Designing a minibinder against a Weeksellaceae pyrophosphokinase

The target is 2-amino-4-hydroxy-6-hydroxymethyldihydropteridine pyrophosphokinase from Weeksellaceae.

Target sequence: MSQHEATLLLGSNLGDRKINIEVALRRIETEVGVIIEKTDLIITDPVEFDSNNFFCNIAVLIKTQYSPKKLLNLLKTIEREMGRAKDTLIAGGYQDRIIDIDIVLYNGLRFYCKDLEIPHQKHMYERDFSRRLLDALIKHKKQ

Starting binder: NRNAKMTRRSLREAAEIFIRLANRAGVPIPKVELLDPDYSEEDFFDLFADFFPDPADAERFRRELDELMAAQ

Predicted starting complex, target first:
């Protein structure tokens, strides 16, 4: 079974953002694949988003055995389970996220369906912080 | 040999097979482009077979990929 290379972008704008990202990375290593490289964590200005809260963001490069569909499902499960600790906040109508985990790249695929776009259009073409993280990740890989 | 690398033409034809069979099976029709020519038939199958919830549809997908590669 082949190993696949995927680039993920994580973000958190609720609670202890650094801890949330660290928890998510640990679950990824336990349940999804091996983290090969990761960027430094950055703080993103709230003015760049629809949220009133700042984001902490990180990009990671992983090796995984999972197909794009299975990978998406595993990452969505992590998001949901981490979000369940904040069910009362969801009932209050908050739009902030404990964790978001996006697939940005998967091998050399261009793959577009209802629930999955690879490359991720907004991170690749619309968000300067995402491009800076992706560029930094490539620099770390070459080391 | 399902581990032999596919040509760029074969990758396009495999993507067309996948899209047609997915549509016929009533699943969402993905857009699929493969930029890396290093995929084998086995790699292509492993990437997309789980889009077919019915194992019979996945077996048909495998069979059509085998037929494509045999005609190369």
């Amino acid at each position: 079974m082949s190993q696949h290379e995927a680039t993920l972008l994580l973000g958190s704008n609720l609670g202890d953002r650094k801890i949330n990202i660290e928890v998510a990375l640990r679950r990824i290593e336990t349940e999804v694949g091996v983290i090969i490289e990761k960027t430094d964590l950055i703080i993103t200005d709230p003015v760049e988003f629809d949220s009133n809260n700042f984001f902490c963001n990180i990009a990671v490069l992983i090796k995984t055995q999972y197909s794009p569909k299975k990978l998406l499902n595993l990452l969505k499960t992590i998001e949901r389970e981490m979000g369940r600790a904040k069910d009362t906040l969801i009932a209050g109508g908050y739009q902030d996220r404990i964790i978001d985990i996006d697939i940005v790249l998967y091998n050399g695929l261009r793959f577009y369906c209802k629930d999955l776009e690879i490359p991720h259009q907004k991170h690749m073409y619309e968000r300067d912080f995402s491009r800076r993280l992706l560029d930094a990740l490539i620099k770390h890989k070459k080391q | 040999n399902r581990n032999a690398k596919m040509t760029r033409r074969s990758l396009r034809e495999a993507a067309e097979i996948f899209i047609r069979l997915a549509n016929r099976a009533g699943v969402p029709i993905p857009k699929v482009e493969l930029l890396d020519p290093d995929y084998s038939e086995e790699d292509f199958f492993d990437l997309f077979a789980d889009f077919f919830p019915d194992p019979a549809d996945a077996e048909r997908f495998r069979r059509e990929l085998d037929e494509l590669m045999a005609a190369q």

All structures and binding changes described here are computational predictions, not experimental observations.

Variant 1. The swap L47D, in the binder's second helix, ranks far worse than the starting design. L47 packs against target P68 and Y106, whereas with aspartate the model finds no reliable docking arrangement. Burying a carboxylate against these largely nonpolar surfaces is probably too costly. The starting design remains the incumbent.

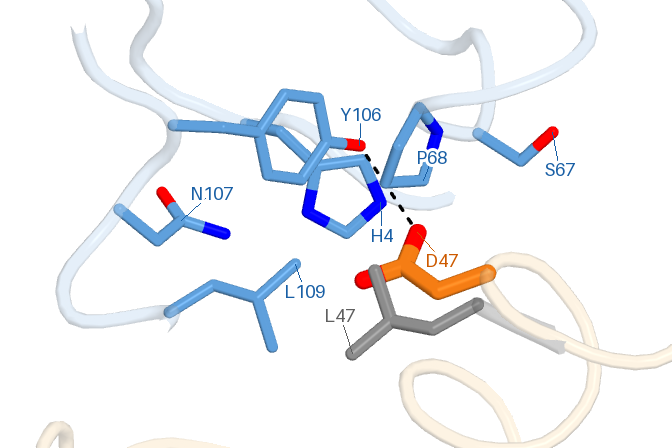
L47D is shown near target P68 and Y106, with the old side chain gray, the new one orange and target residues blue. Each close-up shows one of several predicted models, with close polar atoms joined by dashes; the text goes by what most predictions agree on, which may be fewer bonds.

Variant 2. With K31Y, on the binder's strand, the design is far more likely to bind, by the model. Lysine lies against target Y112 and forms a backbone hydrogen bond with it. Tyrosine keeps both interactions and also covers target R110, while binder I29 gains contact with target C113. A broad ring plausibly fits between the arginine and tyrosine better than a flexible cation does. This variant becomes the incumbent.

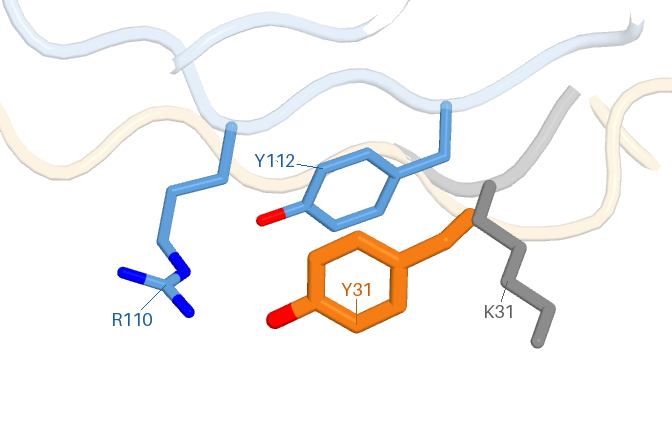
K31Y is shown with target R110 and Y112.

Variant 3. L34M, farther along the strand, leaves the ranking essentially unchanged. Leucine packs against target L109, while methionine only grazes L109 and G108, and binder I29 loses target C113. The looser packing seems to cost little, and the incumbent stays.

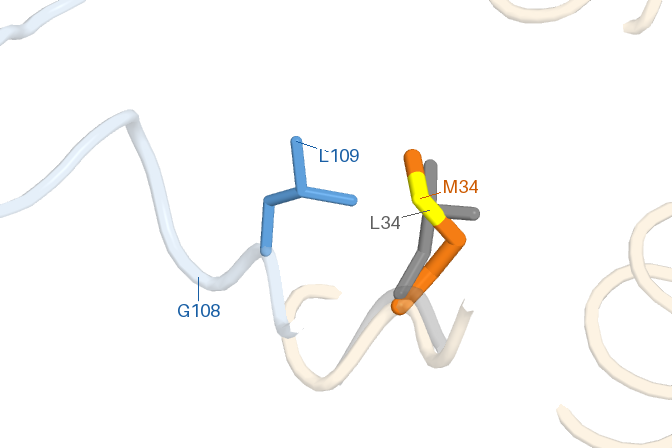
L34M is shown with target G108 and L109.

Variant 4. I29W and F51Y together are predicted to destabilize the complex. In the loop before the binder's strand, I29 rests on target F111 and C113, but tryptophan merely brushes Y112 and C113. In the second helix, Y51 keeps phenylalanine's contacts with target K69 and F111 and adds C113. Binder F18 and P28 gain target F111 and K114, respectively, while binder P30 loses target Y112. Tryptophan may fit poorly, but neither swap is tested alone, and neither is kept.

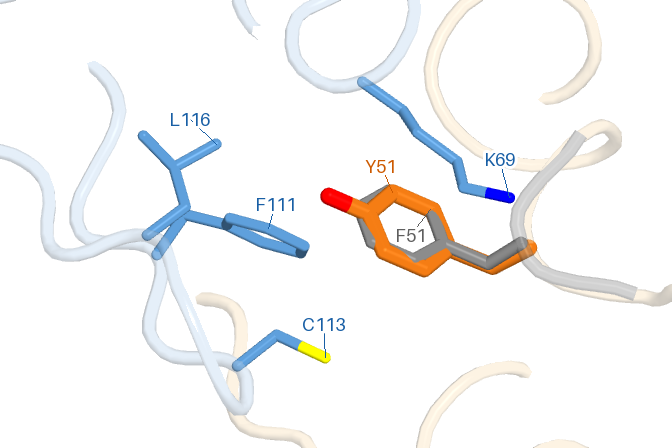
F51Y is shown with target K69, F111, C113 and L116.

Variant 5. F48W, in the second helix, ranks worse. Tryptophan retains phenylalanine's packing on target L109 and F111 and reaches P68 too. However, binder I29 loses target C113 and binder P30 loses target Y112. The larger ring may nudge the binder out of its fit, so F48 stays.

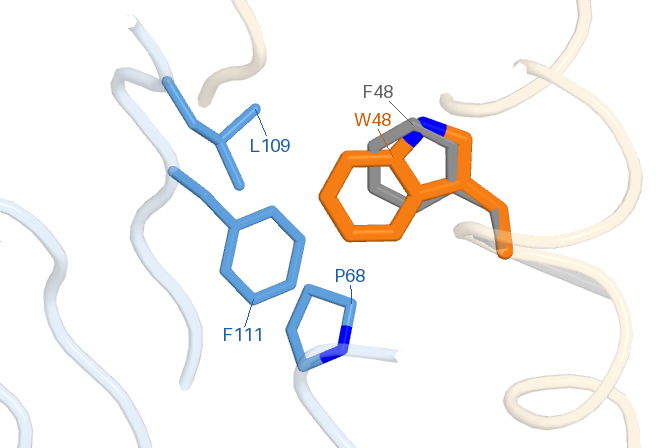
F48W is shown with target P68, L109 and F111.

Variant 6. Combining E33V with F51Y makes the design far less likely to bind, by the model. E33, on the binder's strand, meets target R110 through a backbone hydrogen bond, packing and a salt bridge. Valine keeps only the backbone bond, while Y51 again adds target C113. Losing the charge pair is a plausible cause, though tyrosine may share responsibility. Both swaps are dropped.

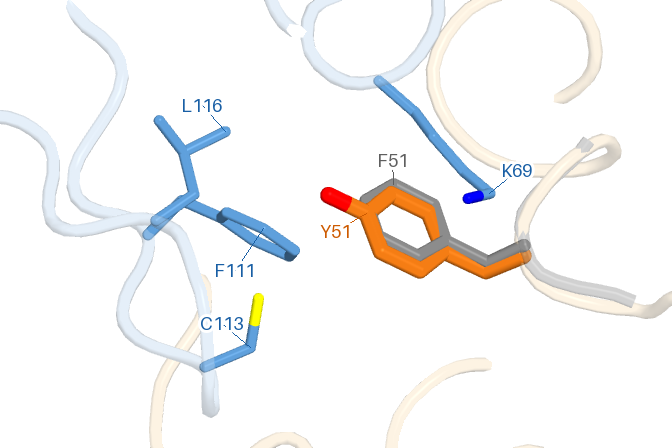
F51Y is shown beside target K69, F111 and C113.

Variant 7. V32Y ranks far worse. Valine packs from the binder's strand onto target F111, and with tyrosine no dependable complex emerges. Side chains alternate faces along a strand, so the room available at binder position 31 need not exist at 32. The ring probably crowds the interface, and valine is retained.

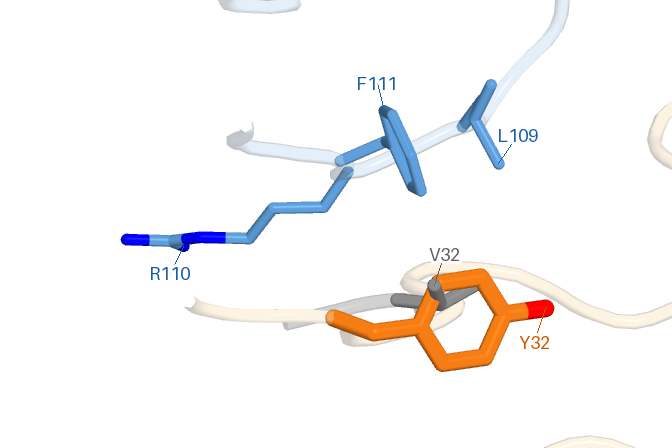
V32Y is shown with target L109, R110 and F111.

Variant 8. The charge reversal E33K is predicted to destabilize the complex. The backbone bond to target R110 survives, but the salt bridge and packing disappear. This single swap supports a role for the glutamate side chain, although lysine may also repel the arginine. E33 stays.

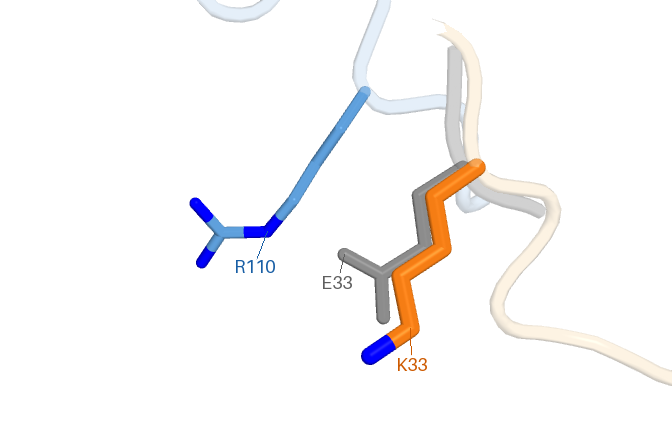
E33K is shown with target R110.

Variant 9. With L47K, binding is far less likely, by the model. The incumbent's leucine rests on target Y106, but the lysine variant cannot be placed with confidence. Both charge signs have now fared badly here, suggesting that the site disfavors charge itself. The swap is discarded.

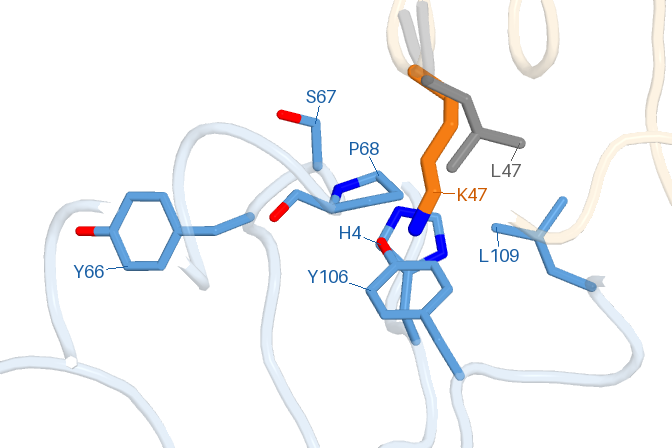
L47K, laid onto the incumbent's pose, is shown with target H4, P68 and Y106.

Variant 10. The pair E33Q and Y39N ranks worse. Glutamine preserves the backbone bond and packing with target R110 but cannot form the salt bridge. In the loop after the binder's strand, Y39 hydrogen-bonds to target N107, whereas the shorter asparagine makes no lasting contact. Either loss could matter, and the incumbent stands.

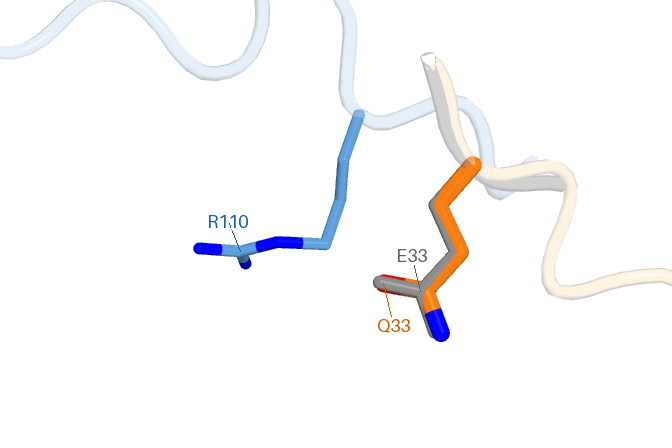
E33Q is shown with target R110.

Variant 11. Y31S with F51M is predicted to destabilize the complex. Serine holds the backbone bond to target Y112 but gives up the packing on R110 and Y112. Methionine touches target K69 and F111, as phenylalanine does. Binder F18 gains target F111, and binder I29 loses target C113. The result agrees with the value of the ring in variant 2, though methionine's share is unknown. Neither swap is kept.

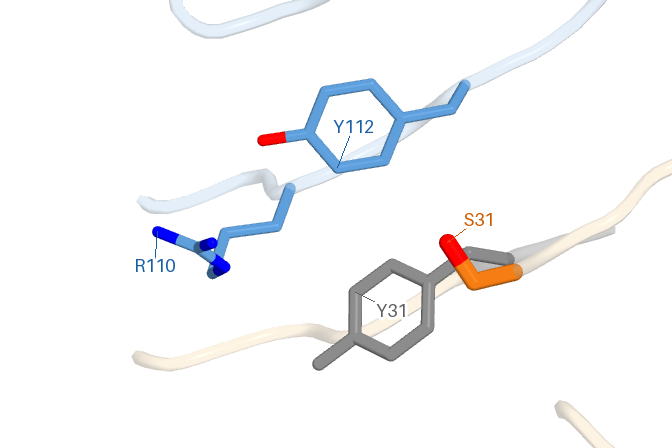
Y31S is shown with target R110 and Y112.

Variant 12. P30V and F51W together are predicted to stabilize the complex. At the start of the binder's strand, valine keeps proline's packing on target Y112 and adds a backbone hydrogen bond to it, plausibly because it has the amide hydrogen that proline lacks. W51 covers target C113 as well as K69 and F111, while binder D43 loses its hydrogen bond to target S2. Y51 also reached C113 in variants that ranked worse, so that contact is no guarantee. The gain belongs to the pair, and both swaps enter the new incumbent.

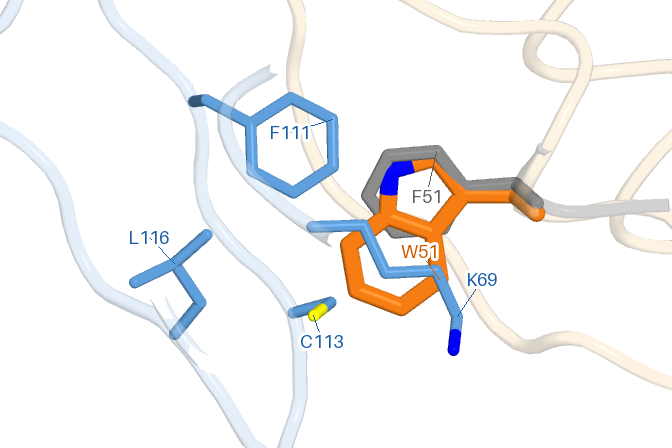
F51W is shown with target K69, F111, C113 and L116.

Variant 13. L34K with L35Y ranks far worse. K34 still lies against target L109, but brings a charge to a hydrophobic neighbor. Just past the binder's strand, Y35 keeps leucine's packing on target G108 and adds R110, yet loses the backbone bond to G108. Binder D43 regains its bond to target S2. Either the new charge or frayed strand pairing could be responsible, and both leucines stay.

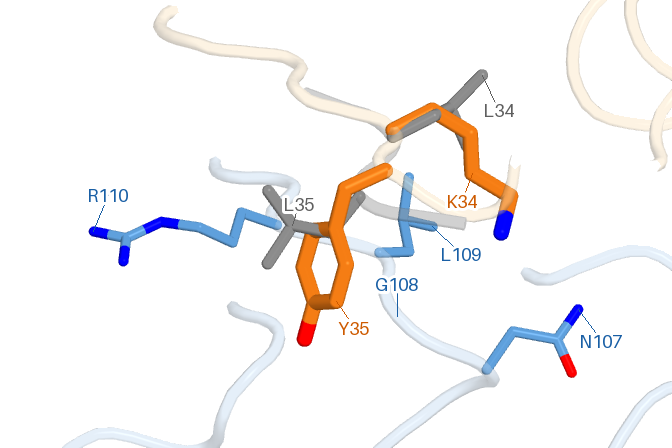
L34K and L35Y are shown with target G108, L109 and R110.

Variant 14. L47R leaves the design far less likely to bind, by the model. Leucine's packing on target Y106 gives way to an uncertain placement of the binder. Arginine can stack on aromatic rings, but its charge and length apparently do not suit this site. The incumbent is unchanged.

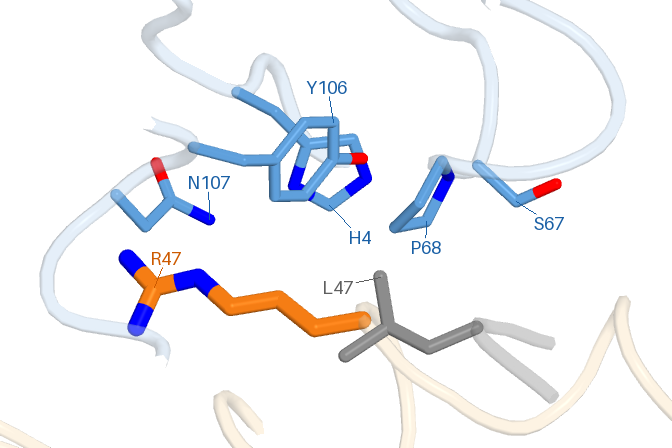
L47R is shown with target H4, P68 and Y106.

Variant 15. L47F is predicted to destabilize the complex greatly. Phenylalanine keeps target Y106 and adds H4, and binder D50 gains target K70. These added contacts do not explain the decline. The site may demand leucine's shape as well as its hydrophobicity, and L47 is retained.

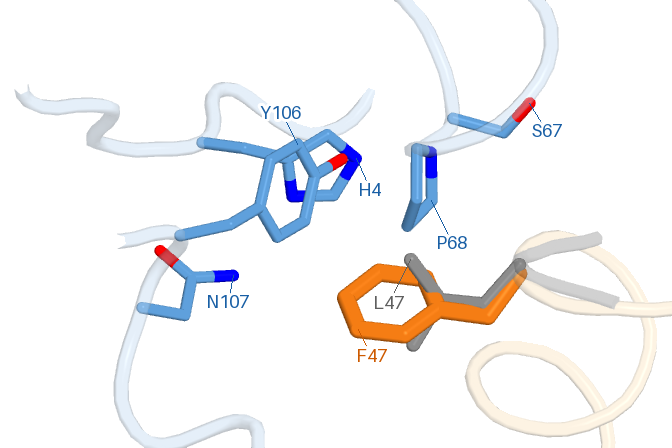
L47F is shown with target H4, P68 and Y106.

Variant 16. F18Y and D43E together rank far worse. In the first helix, Y18 packs on target F111, which phenylalanine only skims. In the second, E43 is as marginal a neighbor of target S2 as aspartate is. Binder W51 also gains target L116. The contacts offer no clear cause, and both swaps are dropped.

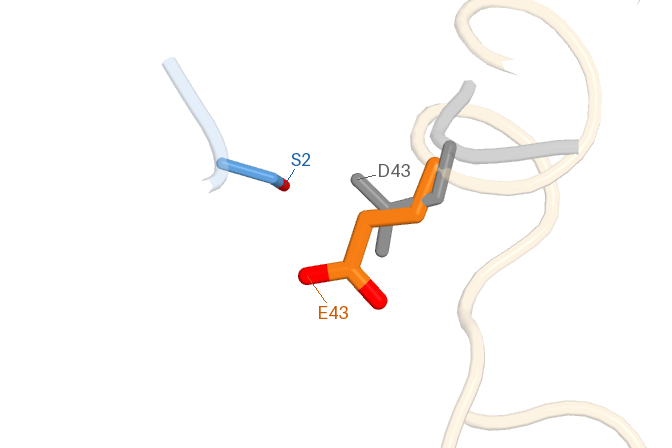
D43E is shown with target S2.

Variant 17. With V32P and L47M, binding is far less likely, by the model. Valine's packing on target F111 shrinks to glancing contact with R110 and F111. Binder V30 loses its bond and packing with target Y112, and binder I29 loses target C113. Methionine keeps target Y106 and adds P68, binder Y39 gains packing on target N107 and a bond to the G108 backbone, and binder D43 bonds to target S2. Proline probably distorts the strand, though methionine may contribute. Neither is carried forward.

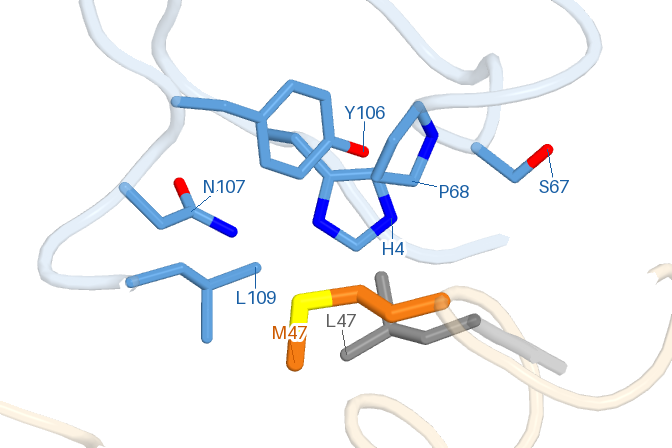
L47M is shown with target H4, P68 and Y106.

Variant 18. The combination of P28F and L47I ranks worse. Binder loop position 28 hardly reaches target C113 and K114 with either side chain. Isoleucine trades target Y106 for H4 and P68. Binder L35 loses its packing on target G108, while binder D43 bonds to target S2. A shape preference at 47 would fit, but isoleucine is not tested alone. The incumbent stays.

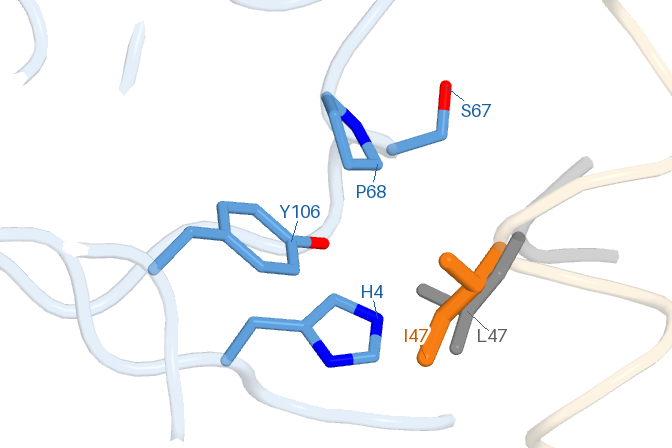
L47I is shown with target H4, P68 and Y106.

Variant 19. N3G with P28D ranks about level with the incumbent. Binder loop position 3 has no persistent target contact before or after, and D28, like proline, only skirts target C113 and K114. Both positions seem peripheral, and neither swap is adopted.

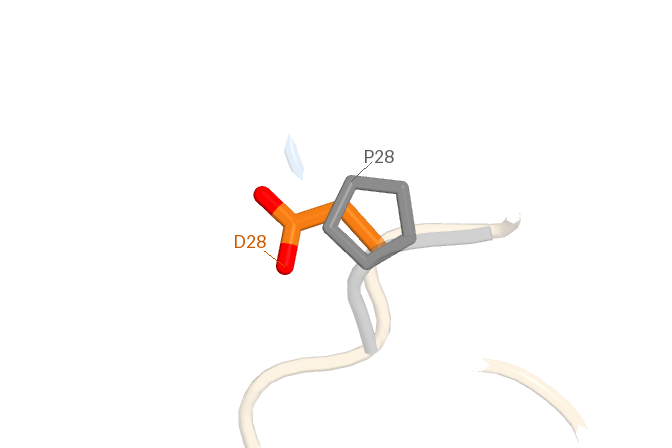
P28D is shown with no target residue close enough to be drawn.

The best design overall is variant 12, which carries P30V, K31Y and F51W. It ranks far better than the starting design, and its interface is predicted with confidence.

Final binder: NRNAKMTRRSLREAAEIFIRLANRAGVPIVYVELLDPDYSEEDFFDLFADWFPDPADAERFRRELDELMAAQ

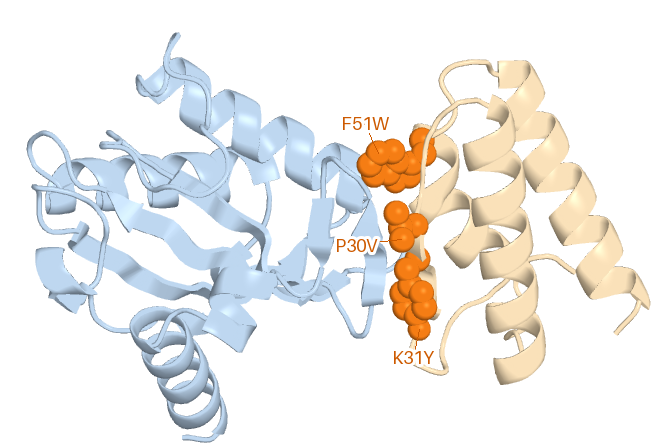
The final complex is shown with the target pale blue, the binder pale orange and the side chains changed from the start as orange spheres.

The predictions favor a binder that pairs a strand with the target through backbone hydrogen bonds: binder V30 and Y31 to target Y112, binder E33 to target R110, and binder L35 to target G108. Along this strand, they favor an aromatic ring at 31 over target R110 and Y112, a compact hydrophobic residue at 32 against target F111, and glutamate at 33 beside target R110. Binder position 34 accepts leucine or methionine near target L109. In the flanking loops, binder I29 covers target F111 and C113, and binder Y39 bonds to target N107.

On the second helix, the predictions favor leucine at 47 against target Y106 and phenylalanine at 48 against target L109 and F111. Binder D50 bonds to target S67, and binder W51 spans target K69, F111 and C113, although the benefit of W51 is seen only together with V30.

The changes to avoid, by the model, are charge or phenylalanine at binder position 47, larger rings at 32 and 48, a positive charge at 33, and probably proline within the pairing strand. Extra contacts alone are a poor guide, since the predictions favor side chains that fit while leaving the strand pairing intact.